# Designing a minibinder for an Actinomycetes ATP-binding protein

How can a small protein grip a surface that mixes exposed backbone, hydrophobic patches and many arginines? Backbone needs hydrogen-bond partners, hydrophobic patches need a matching shape, and arginine offers both a positive charge and a long flank to lean on. Our target, an ATP-binding protein from Actinomycetes, poses all these problems to an 80-residue minibinder.

Target sequence: MRTLHEAVDRCRTLVVEGPDGIARSGLLAELVRSGFMIRRSRGHLHHVDPTRPYRELLAAPGRLAVDGGIIHELVYGPLRRGHSRVTWIQALDFAESVAERDGALLHLTDSGHRPDSESAEAADAYRRAFRTLAQHVPVVTLDVGGPSPPIRAPSAPDLQLGRCKGQLTVGWKQTA

Starting binder: SSISEAFRVELEDGRVVDVSVRKEGDRVDVRARLGDDNSVSVTLLPDSATIDWDFDDLDEDDQEMLVDIALSAASAFSRQ

Predicted structure:
């Protein structure tokens, strides 16, 4: 299995993963048009069983596209906290669960992105992880690339619990 | 030429984020809604982005998730 078209045609379950900031919503919209329902984890690890959110996502009936997966913690845990809360055994078990559901992993890359140090390390870690996982589950690598605007989610000072409204404008210079 | 797209993202607890995207020329407008009370809108231009949020008792992780969905959609459709 080498293409998105083959994955869409043959798979009941697709799990979409790539580095933070990679543009994936265009792909997700195409998957919806192809008959997939999109599910997404809140991004939190369960404090007792870090795999639980991902297993719950797989419990949905029908044709399922999962936005985000277990590899994120394997990549970003070490980069941000010095360790992963998810083991490789757990990641392999999840990959096998995806395969048992007639599924594949979609590895997103962005050749047009200009990474900072963390983004470059994350991209390399994802590449290594998907190479290993390809021995257990179909993996399709998709370049969603082209230059993207350098925008980021607001951080804690701009987001608060309770009722809040706000606006943030970020500007940058176009590279010509 | 303009593009208008809508899709839904179901969360693990059964809640649904409704995403709408409109692109006119180089301008992309996205709105991501979680229920009636929580939304993020993004206006993306070639040299700037404006993010508007309106949250009611939404925890920080759901706020960040909703913003991430909206920004990802804006970025993806800016390339179409």
């Amino acid at each position: 299995m080498r293409t998105l078209h083959e994955a869409v045609d043959r798979c009941r379950t697709l799990v979409v993963e790539g580095p933070d900031g990679i543009a994936r919503s265009g792909l997700l919209a195409e998957l919806v048009r192809s008959g997939f329902m999109i599910r997404r984890s809140r991004g939190h690890l369960h404090h007792v069983d870090p795999t639980r959110p991902y297993r719950e996502l797989l419990a949905a009936p029908g044709r399922l596209a999962v936005d985000g997966g277990i590899i994120h913690e394997l990549v970003y845990g070490p980069l941000r906290r010095g360790h992963s809360r998810v083991t490789w055994i757990q990641a392999l078990d999840f990959a096998e669960s995806v395969a048992e559901r007639d599924g594949a992993l979609l590895h997103l890359t962005d050749s047009g992105h200009r990474p900072d140090s963390e983004s470059a390390e994350a991209a390399d870690a994802y590449r290594r992880a998907f190479r290993t996982l390809a021995q257990h589950v179909p993996v399709v690598t998709l370049d969603v690339g082209g230059p993207s605007p350098p925008i980021r989610a607001p951080s804690a000072p701009d987001l608060q619990l309770g009722r809040c409204k706000g606006q943030l404008t970020v500007g940058w210079k176009q590279t010509a | 030429s303009s593009i208008s797209e809508a899709f839904r993202v179901e969360l693990e607890d059964g809640r649904v984020v409704d995403v709408s995207v409109r692109k006119e020329g180089d301008r992309v407008d996205v709105r991501a809604r979680l229920g009636d009370d929580n939304s993020v809108s993004v206006t993306l231009l070639p040299d700037s982005a404006t993010i508007d949020w309106d949250f009611d008792d939404l925890d920080e992780d759901d706020q960040e998730m909703l913003v991430d969905i909206a920004l990802s959609a804006a970025s993806a459709f800016s390339r179409q």

Every structure and binding effect here is a prediction, and none is an experimental finding. Each candidate is made from, and compared with, the best design so far, called the template. All mutations are in the binder.

## 1. R8->L and E10->L

What do R8->L and E10->L, both in the first strand, do to binding?

Result: They severely impair predicted binding, and the template stays.

In the template, R8 only grazes target I38, while E10 pairs its backbone with target I38 and R40. The candidate has no reliable pose, so its contacts cannot be read. Leucine can make the same backbone bonds, which leaves the loss unexplained, and neither mutation can be singled out.

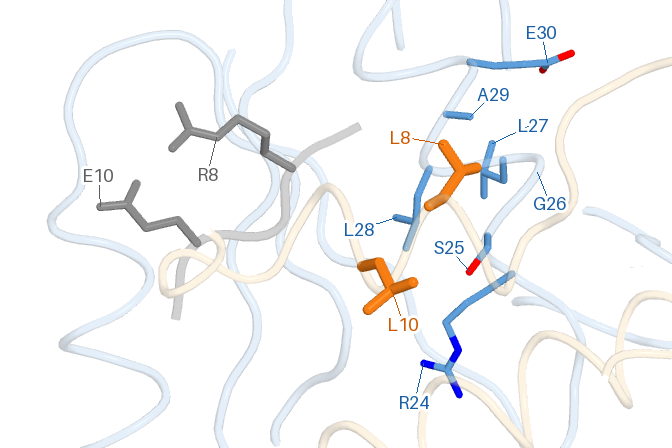
R8->L and E10->L are laid onto the template's pose with target residues R24 to E30, showing old side chains in gray, new ones in orange and the target in blue. Only one of the repeated predictions is pictured each time, with dashes for its possible hydrogen bonds; some don't hold up in repeat predictions, and the text doesn't count them.

## 2. A76->K

Does A76->K, in the helix, undermine what the template already does well?

Result: Yes, it undermines predicted binding and is dropped.

A76 rests against target A23 and S25. The lysine lies against target M37 instead, and the pose shifts. Some contacts form, but binder E5, F7 and V9 lose theirs with target R33, A29 and I38. A long, charged side chain probably cannot fit where the alanine sits.

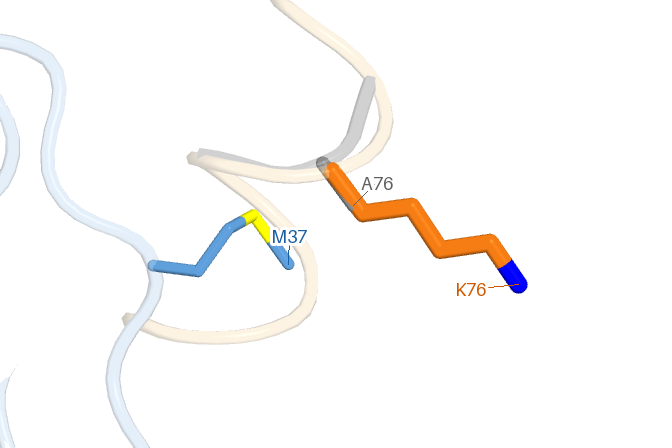
A76->K is shown with target M37, the old binder laid onto the new pose.

## 3. E12->D and R15->S

What do E12->D, in a loop, and R15->S, in the second strand, do to the strength of the complex?

Result: They strengthen the modelled complex, and this candidate becomes the template.

E12 hydrogen-bonds through backbone to target R39 and touches target L57, whereas D12 pairs backbone to backbone with target R40. R15 holds a positive charge near target R42, which S15 only brushes. Binder L11 gains contact with that arginine, though binder D59 loses its salt bridge to it. Relief of charge repulsion is a plausible cause, but the two mutations are not tested separately.

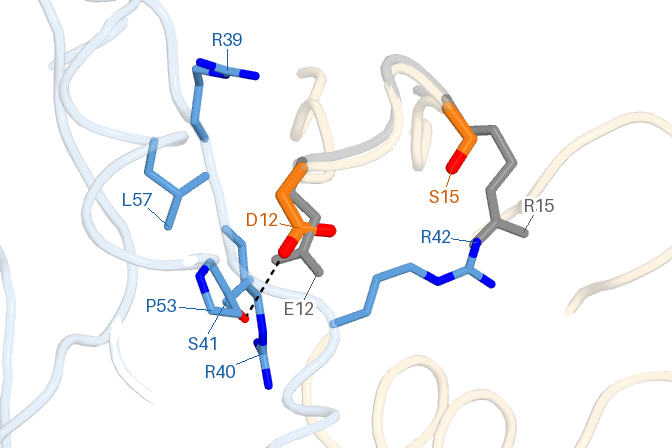
E12->D and R15->S are shown with target R39, R40, S41, R42 and L57.

## 4. A49->N

Is complex formation favored or disfavored by A49->N, in the fifth strand?

Result: It is strongly disfavored in the prediction, so A49 stays.

Both residues pair with the backbone of target V170 and touch target W172. Asparagine adds a hydrogen bond to the backbone of target R152, but binder L44 loses contact with target W172, and binder S72 and A76 lose contacts too. The larger, polar group may crowd a snug hydrophobic spot.

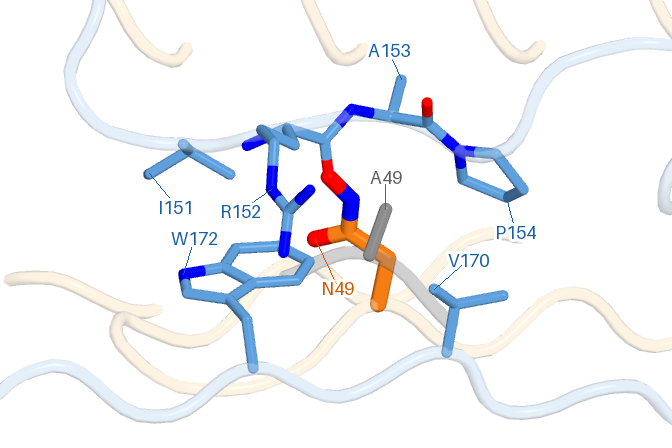
A49->N is shown with target I151, R152, V170 and W172.

## 5. S75->E

After the helix mutation S75->E, does the binder attach better than before?

Result: No, it is predicted to attach about as before, and the template stays.

S75 hardly reaches target A23. Glutamate lies against both A23 and S148 of the target, hydrogen-bonding to the latter. Meanwhile, binder S72 loses hydrogen bonds to target R24 and S25, and binder A76 leaves target A23. The gains and losses seem to cancel.

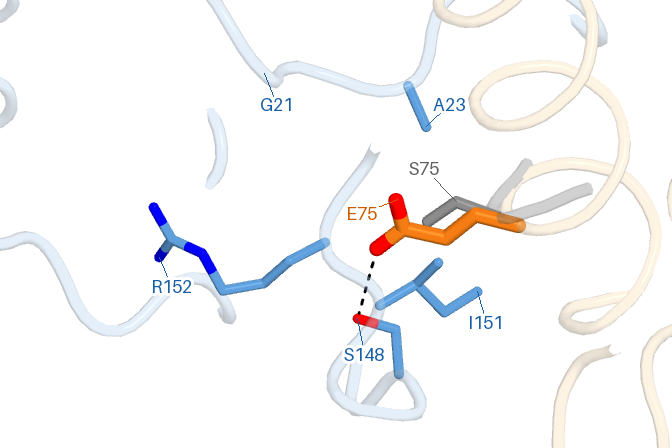
S75->E is shown with target G21, A23 and S148.

## 6. E10->W

With E10->W in the first strand, is binding stronger or weaker?

Result: Neither; predicted binding is about equal, and E10 stays.

Tryptophan trades a salt bridge with target R39 for packing against target M37 and R39. The backbone bonds to target I38 and R40 survive, and they may matter more than the side chain. Glutamate is evidently dispensable here, although this does not settle which mutation harms candidate 1.

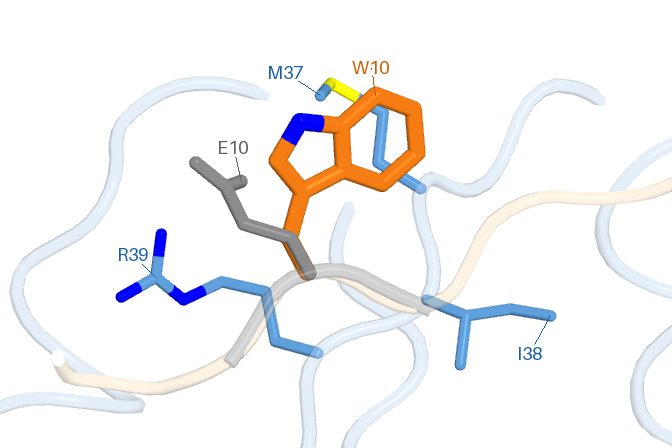
E10->W is shown with target M37, I38 and R39.

## 7. Q63->P

How does Q63->P, early in the helix, affect binding?

Result: It leaves predicted binding essentially unchanged and is not kept.

Q63 hydrogen-bonds to the backbone of target Q160, while proline leans on target L159 instead. Binder S72 also loses a hydrogen bond to target S25. Proline often disrupts helices, but is usually easier to accommodate near their start, which may explain the tolerance.

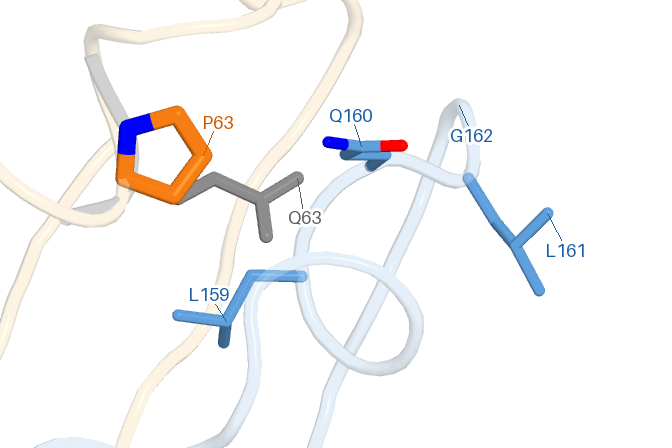
Q63->P is shown with target L159, Q160, L161 and G162.

## 8. D12->G

Does the loop mutation D12->G undercut the template's hold on the target?

Result: No, it keeps pace in the prediction, and the template stays.

Glycine has no side chain, yet it preserves the aspartate's backbone pairing with target R40. This suggests that the acidic group contributes little, and that the predicted gain in candidate 3 does not depend on it.

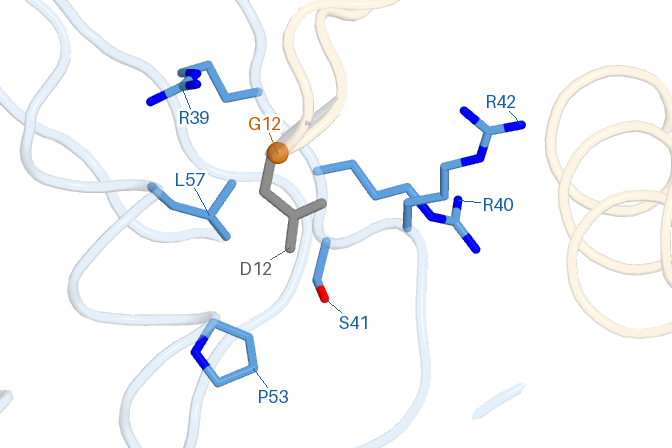
D12->G is shown with target R39, R40, S41 and R42.

## 9. V9->I

How does the strength of the complex respond to V9->I, in the first strand?

Result: The modelled complex is stronger, and this candidate becomes the template.

Valine contacts target I38, and isoleucine reaches target R40 as well. Binder F7 also gains contact with target V32, and binder D13 with target R42. Isoleucine keeps the branched shape that suits a strand, and its extra carbon probably fills the interface more fully.

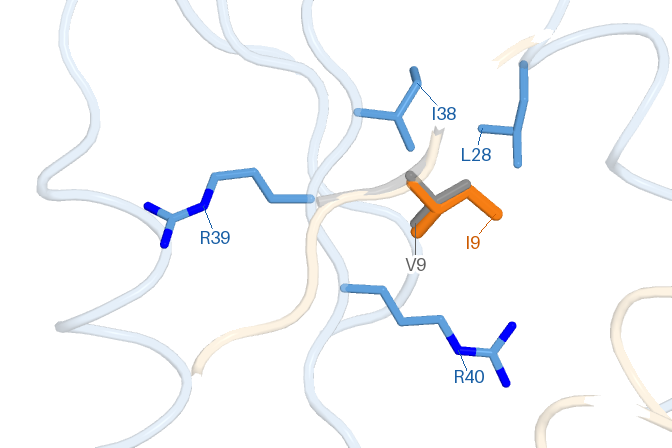
V9->I is shown with target L28, I38, R39 and R40.

## 10. A49->L

Does A49->L, in the fifth strand, favor or disfavor complex formation?

Result: It is predicted to disfavor it, so A49 stays.

Leucine keeps the backbone pairing with target V170 and the contact with target W172. However, it loses alanine's contact with target I151, as does binder L44. Since a polar and a hydrophobic replacement both fare worse, size is the likely constraint.

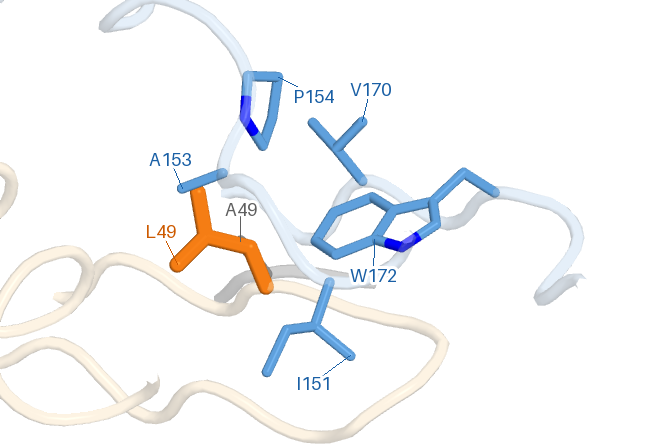
A49->L is shown with target I151, V170 and W172.

## 11. F7->V and V67->L

With F7->V in the first strand and V67->L in the helix, does the binder attach better?

Result: No, it is expected to attach less well, and both mutations are dropped.

F7 spreads across target S25, A29 and V32, while the smaller valine reaches only A29. Binder V67 sits against target A153, but leucine merely skims target P154. Both positions lose packing, so either or both could be responsible.

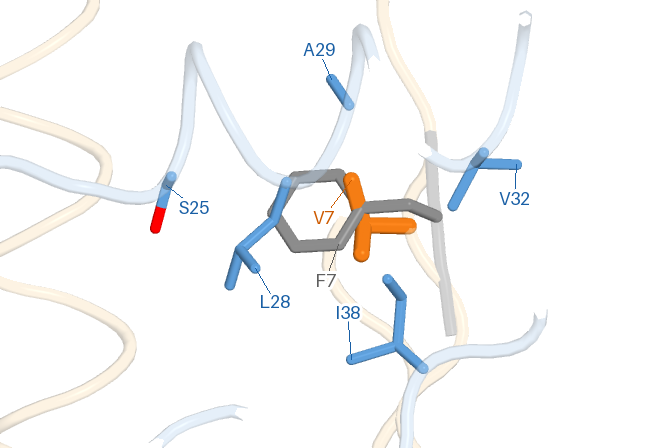
F7->V is shown with target S25, L28, A29 and V32.

## 12. W53->F

Which word fits binding after W53->F, in the fifth strand: stronger or weaker?

Result: Weaker, according to the prediction, so W53 stays.

Tryptophan lies across target L159 and the stretch from K165 to L168. Phenylalanine keeps the backbone pairing with target G166 and picks up target C164, but loses target L159, Q167 and L168. A single ring appears too small to span this patch.

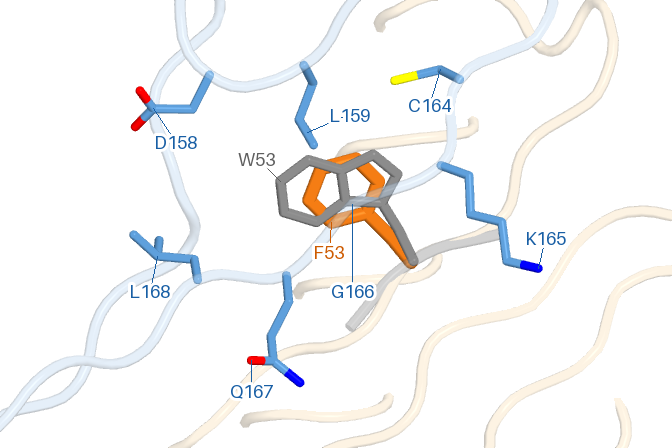
W53->F is shown with target L159 and C164 to L168.

## 13. S15->V and F77->S

What do S15->V, in the second strand, and F77->S, in the helix, do to binding?

Result: They impair predicted binding, and the template stays.

Serine and valine at position 15 both make only glancing contact with target R42. F77 covers target G26, whereas S77 finds no lasting partner. Glycine leaves room for a ring to approach closely, so losing that ring is the likelier cause, though it is not tested alone.

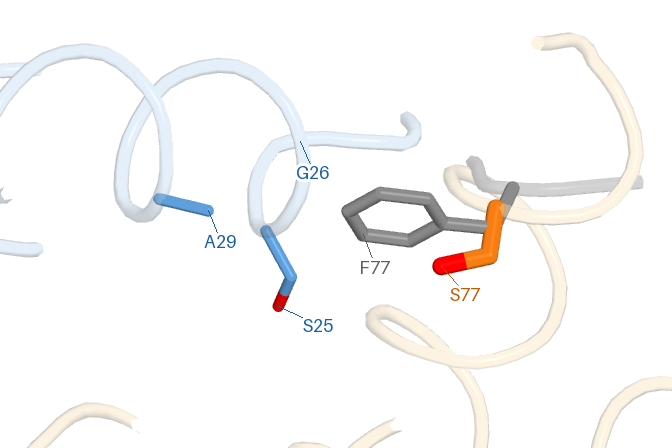
F77->S is shown with target S25, G26 and A29.

## 14. M65->D

Does M65->D, in the helix, undermine the template's grip?

Result: Yes, it undermines predicted binding and is dropped.

Methionine scarcely meets target R40, while aspartate forms salt bridges with target R40 and R42. However, binder D12 loses its backbone pairing with target R40, and binder D13 loses contact with target R42. The salt bridges may not repay these losses and the cost of stripping water from a charge.

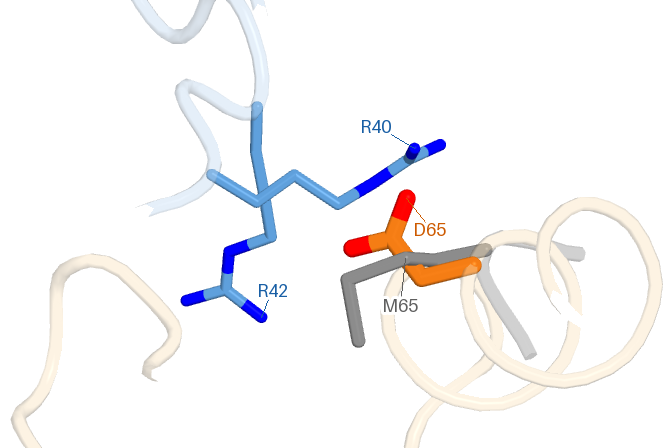
M65->D is shown with target R40 and R42.

## 15. M65->Y

What does M65->Y, at the same helix position, do to the strength of the complex?

Result: It strengthens the modelled complex, and this candidate becomes the template.

Where methionine makes slight contact, tyrosine lies against target R40 and hydrogen-bonds to target D67. Binder D68 gains a salt bridge with target R24 and binder W53 reaches target P154, although binder I9 loses target R40. A ring beside the arginine, anchored by a hydroxyl, seems to suit this spot better than a short acid.

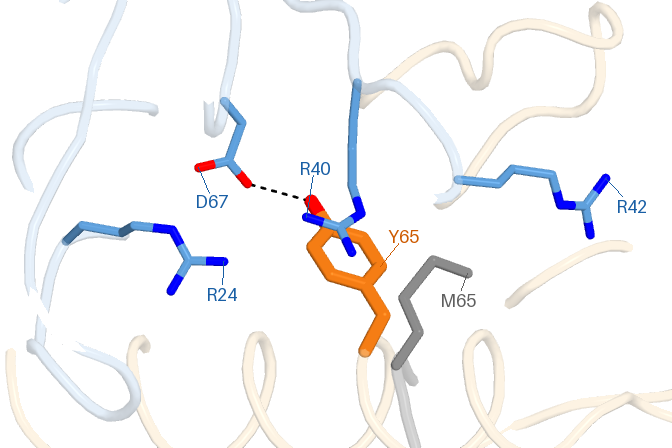
M65->Y is shown with target R24, R40, R42 and D67.

## 16. S48->Q

Is complex formation helped or hindered by S48->Q, in the fifth strand?

Result: Neither; it is predicted to be about the same, and S48 stays.

Serine lightly brushes target V170, G171 and W172. Glutamine adds only a faint contact with target T169, so the longer side chain apparently finds little to hold.

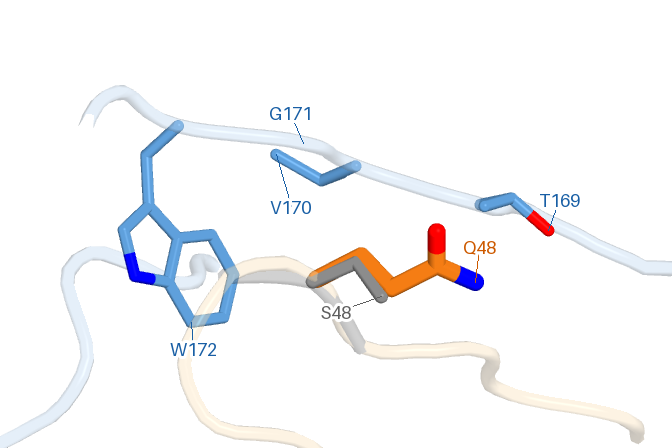
S48->Q is shown with target T169, V170, G171 and W172.

## What this target wants from a binder

The best design is candidate 15, carrying V9->I, E12->D, R15->S and M65->Y. Its interface is modelled with confidence, and its predicted binding is far better than that of the start.

Final binder: SSISEAFRIELDDGSVVDVSVRKEGDRVDVRARLGDDNSVSVTLLPDSATIDWDFDDLDEDDQEYLVDIALSAASAFSRQ

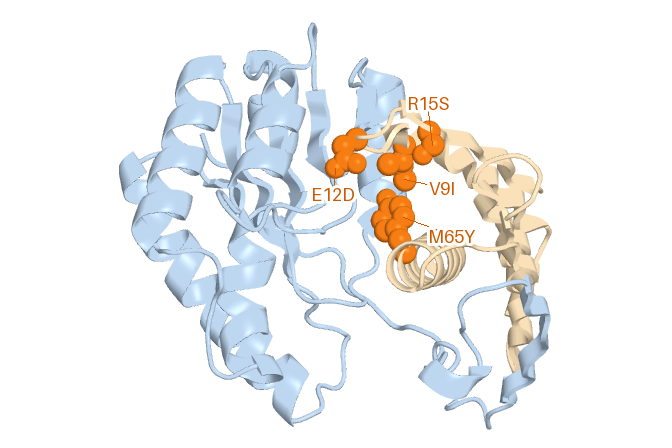
The whole final complex shows the target in pale blue and the binder in pale orange, with side chains that differ from the start as orange spheres.

The predictions favor backbone pairing along two edges. Binder E10 and D12 meet target I38 and R40, while binder A49, I51, W53 and F55 pair with target V170, L168, G166 and C164. Side chains are more negotiable at binder positions 10, 12, 48, 63 and 75.

Around these edges, the predictions favor a close fit: isoleucine at binder position 9, alanine at 49 and 76, a broad tryptophan at 53, and tyrosine at 65 to meet target R40 and D67. Binder F7 and F77 also look worth keeping, as does a neutral residue at 15 near target R42, though that evidence comes from paired mutations.

The changes to avoid, on these predictions, are enlarging binder position 49, placing lysine at 76, shrinking the interface aromatics, combining leucines at 8 and 10, and chasing salt bridges with aspartate at 65.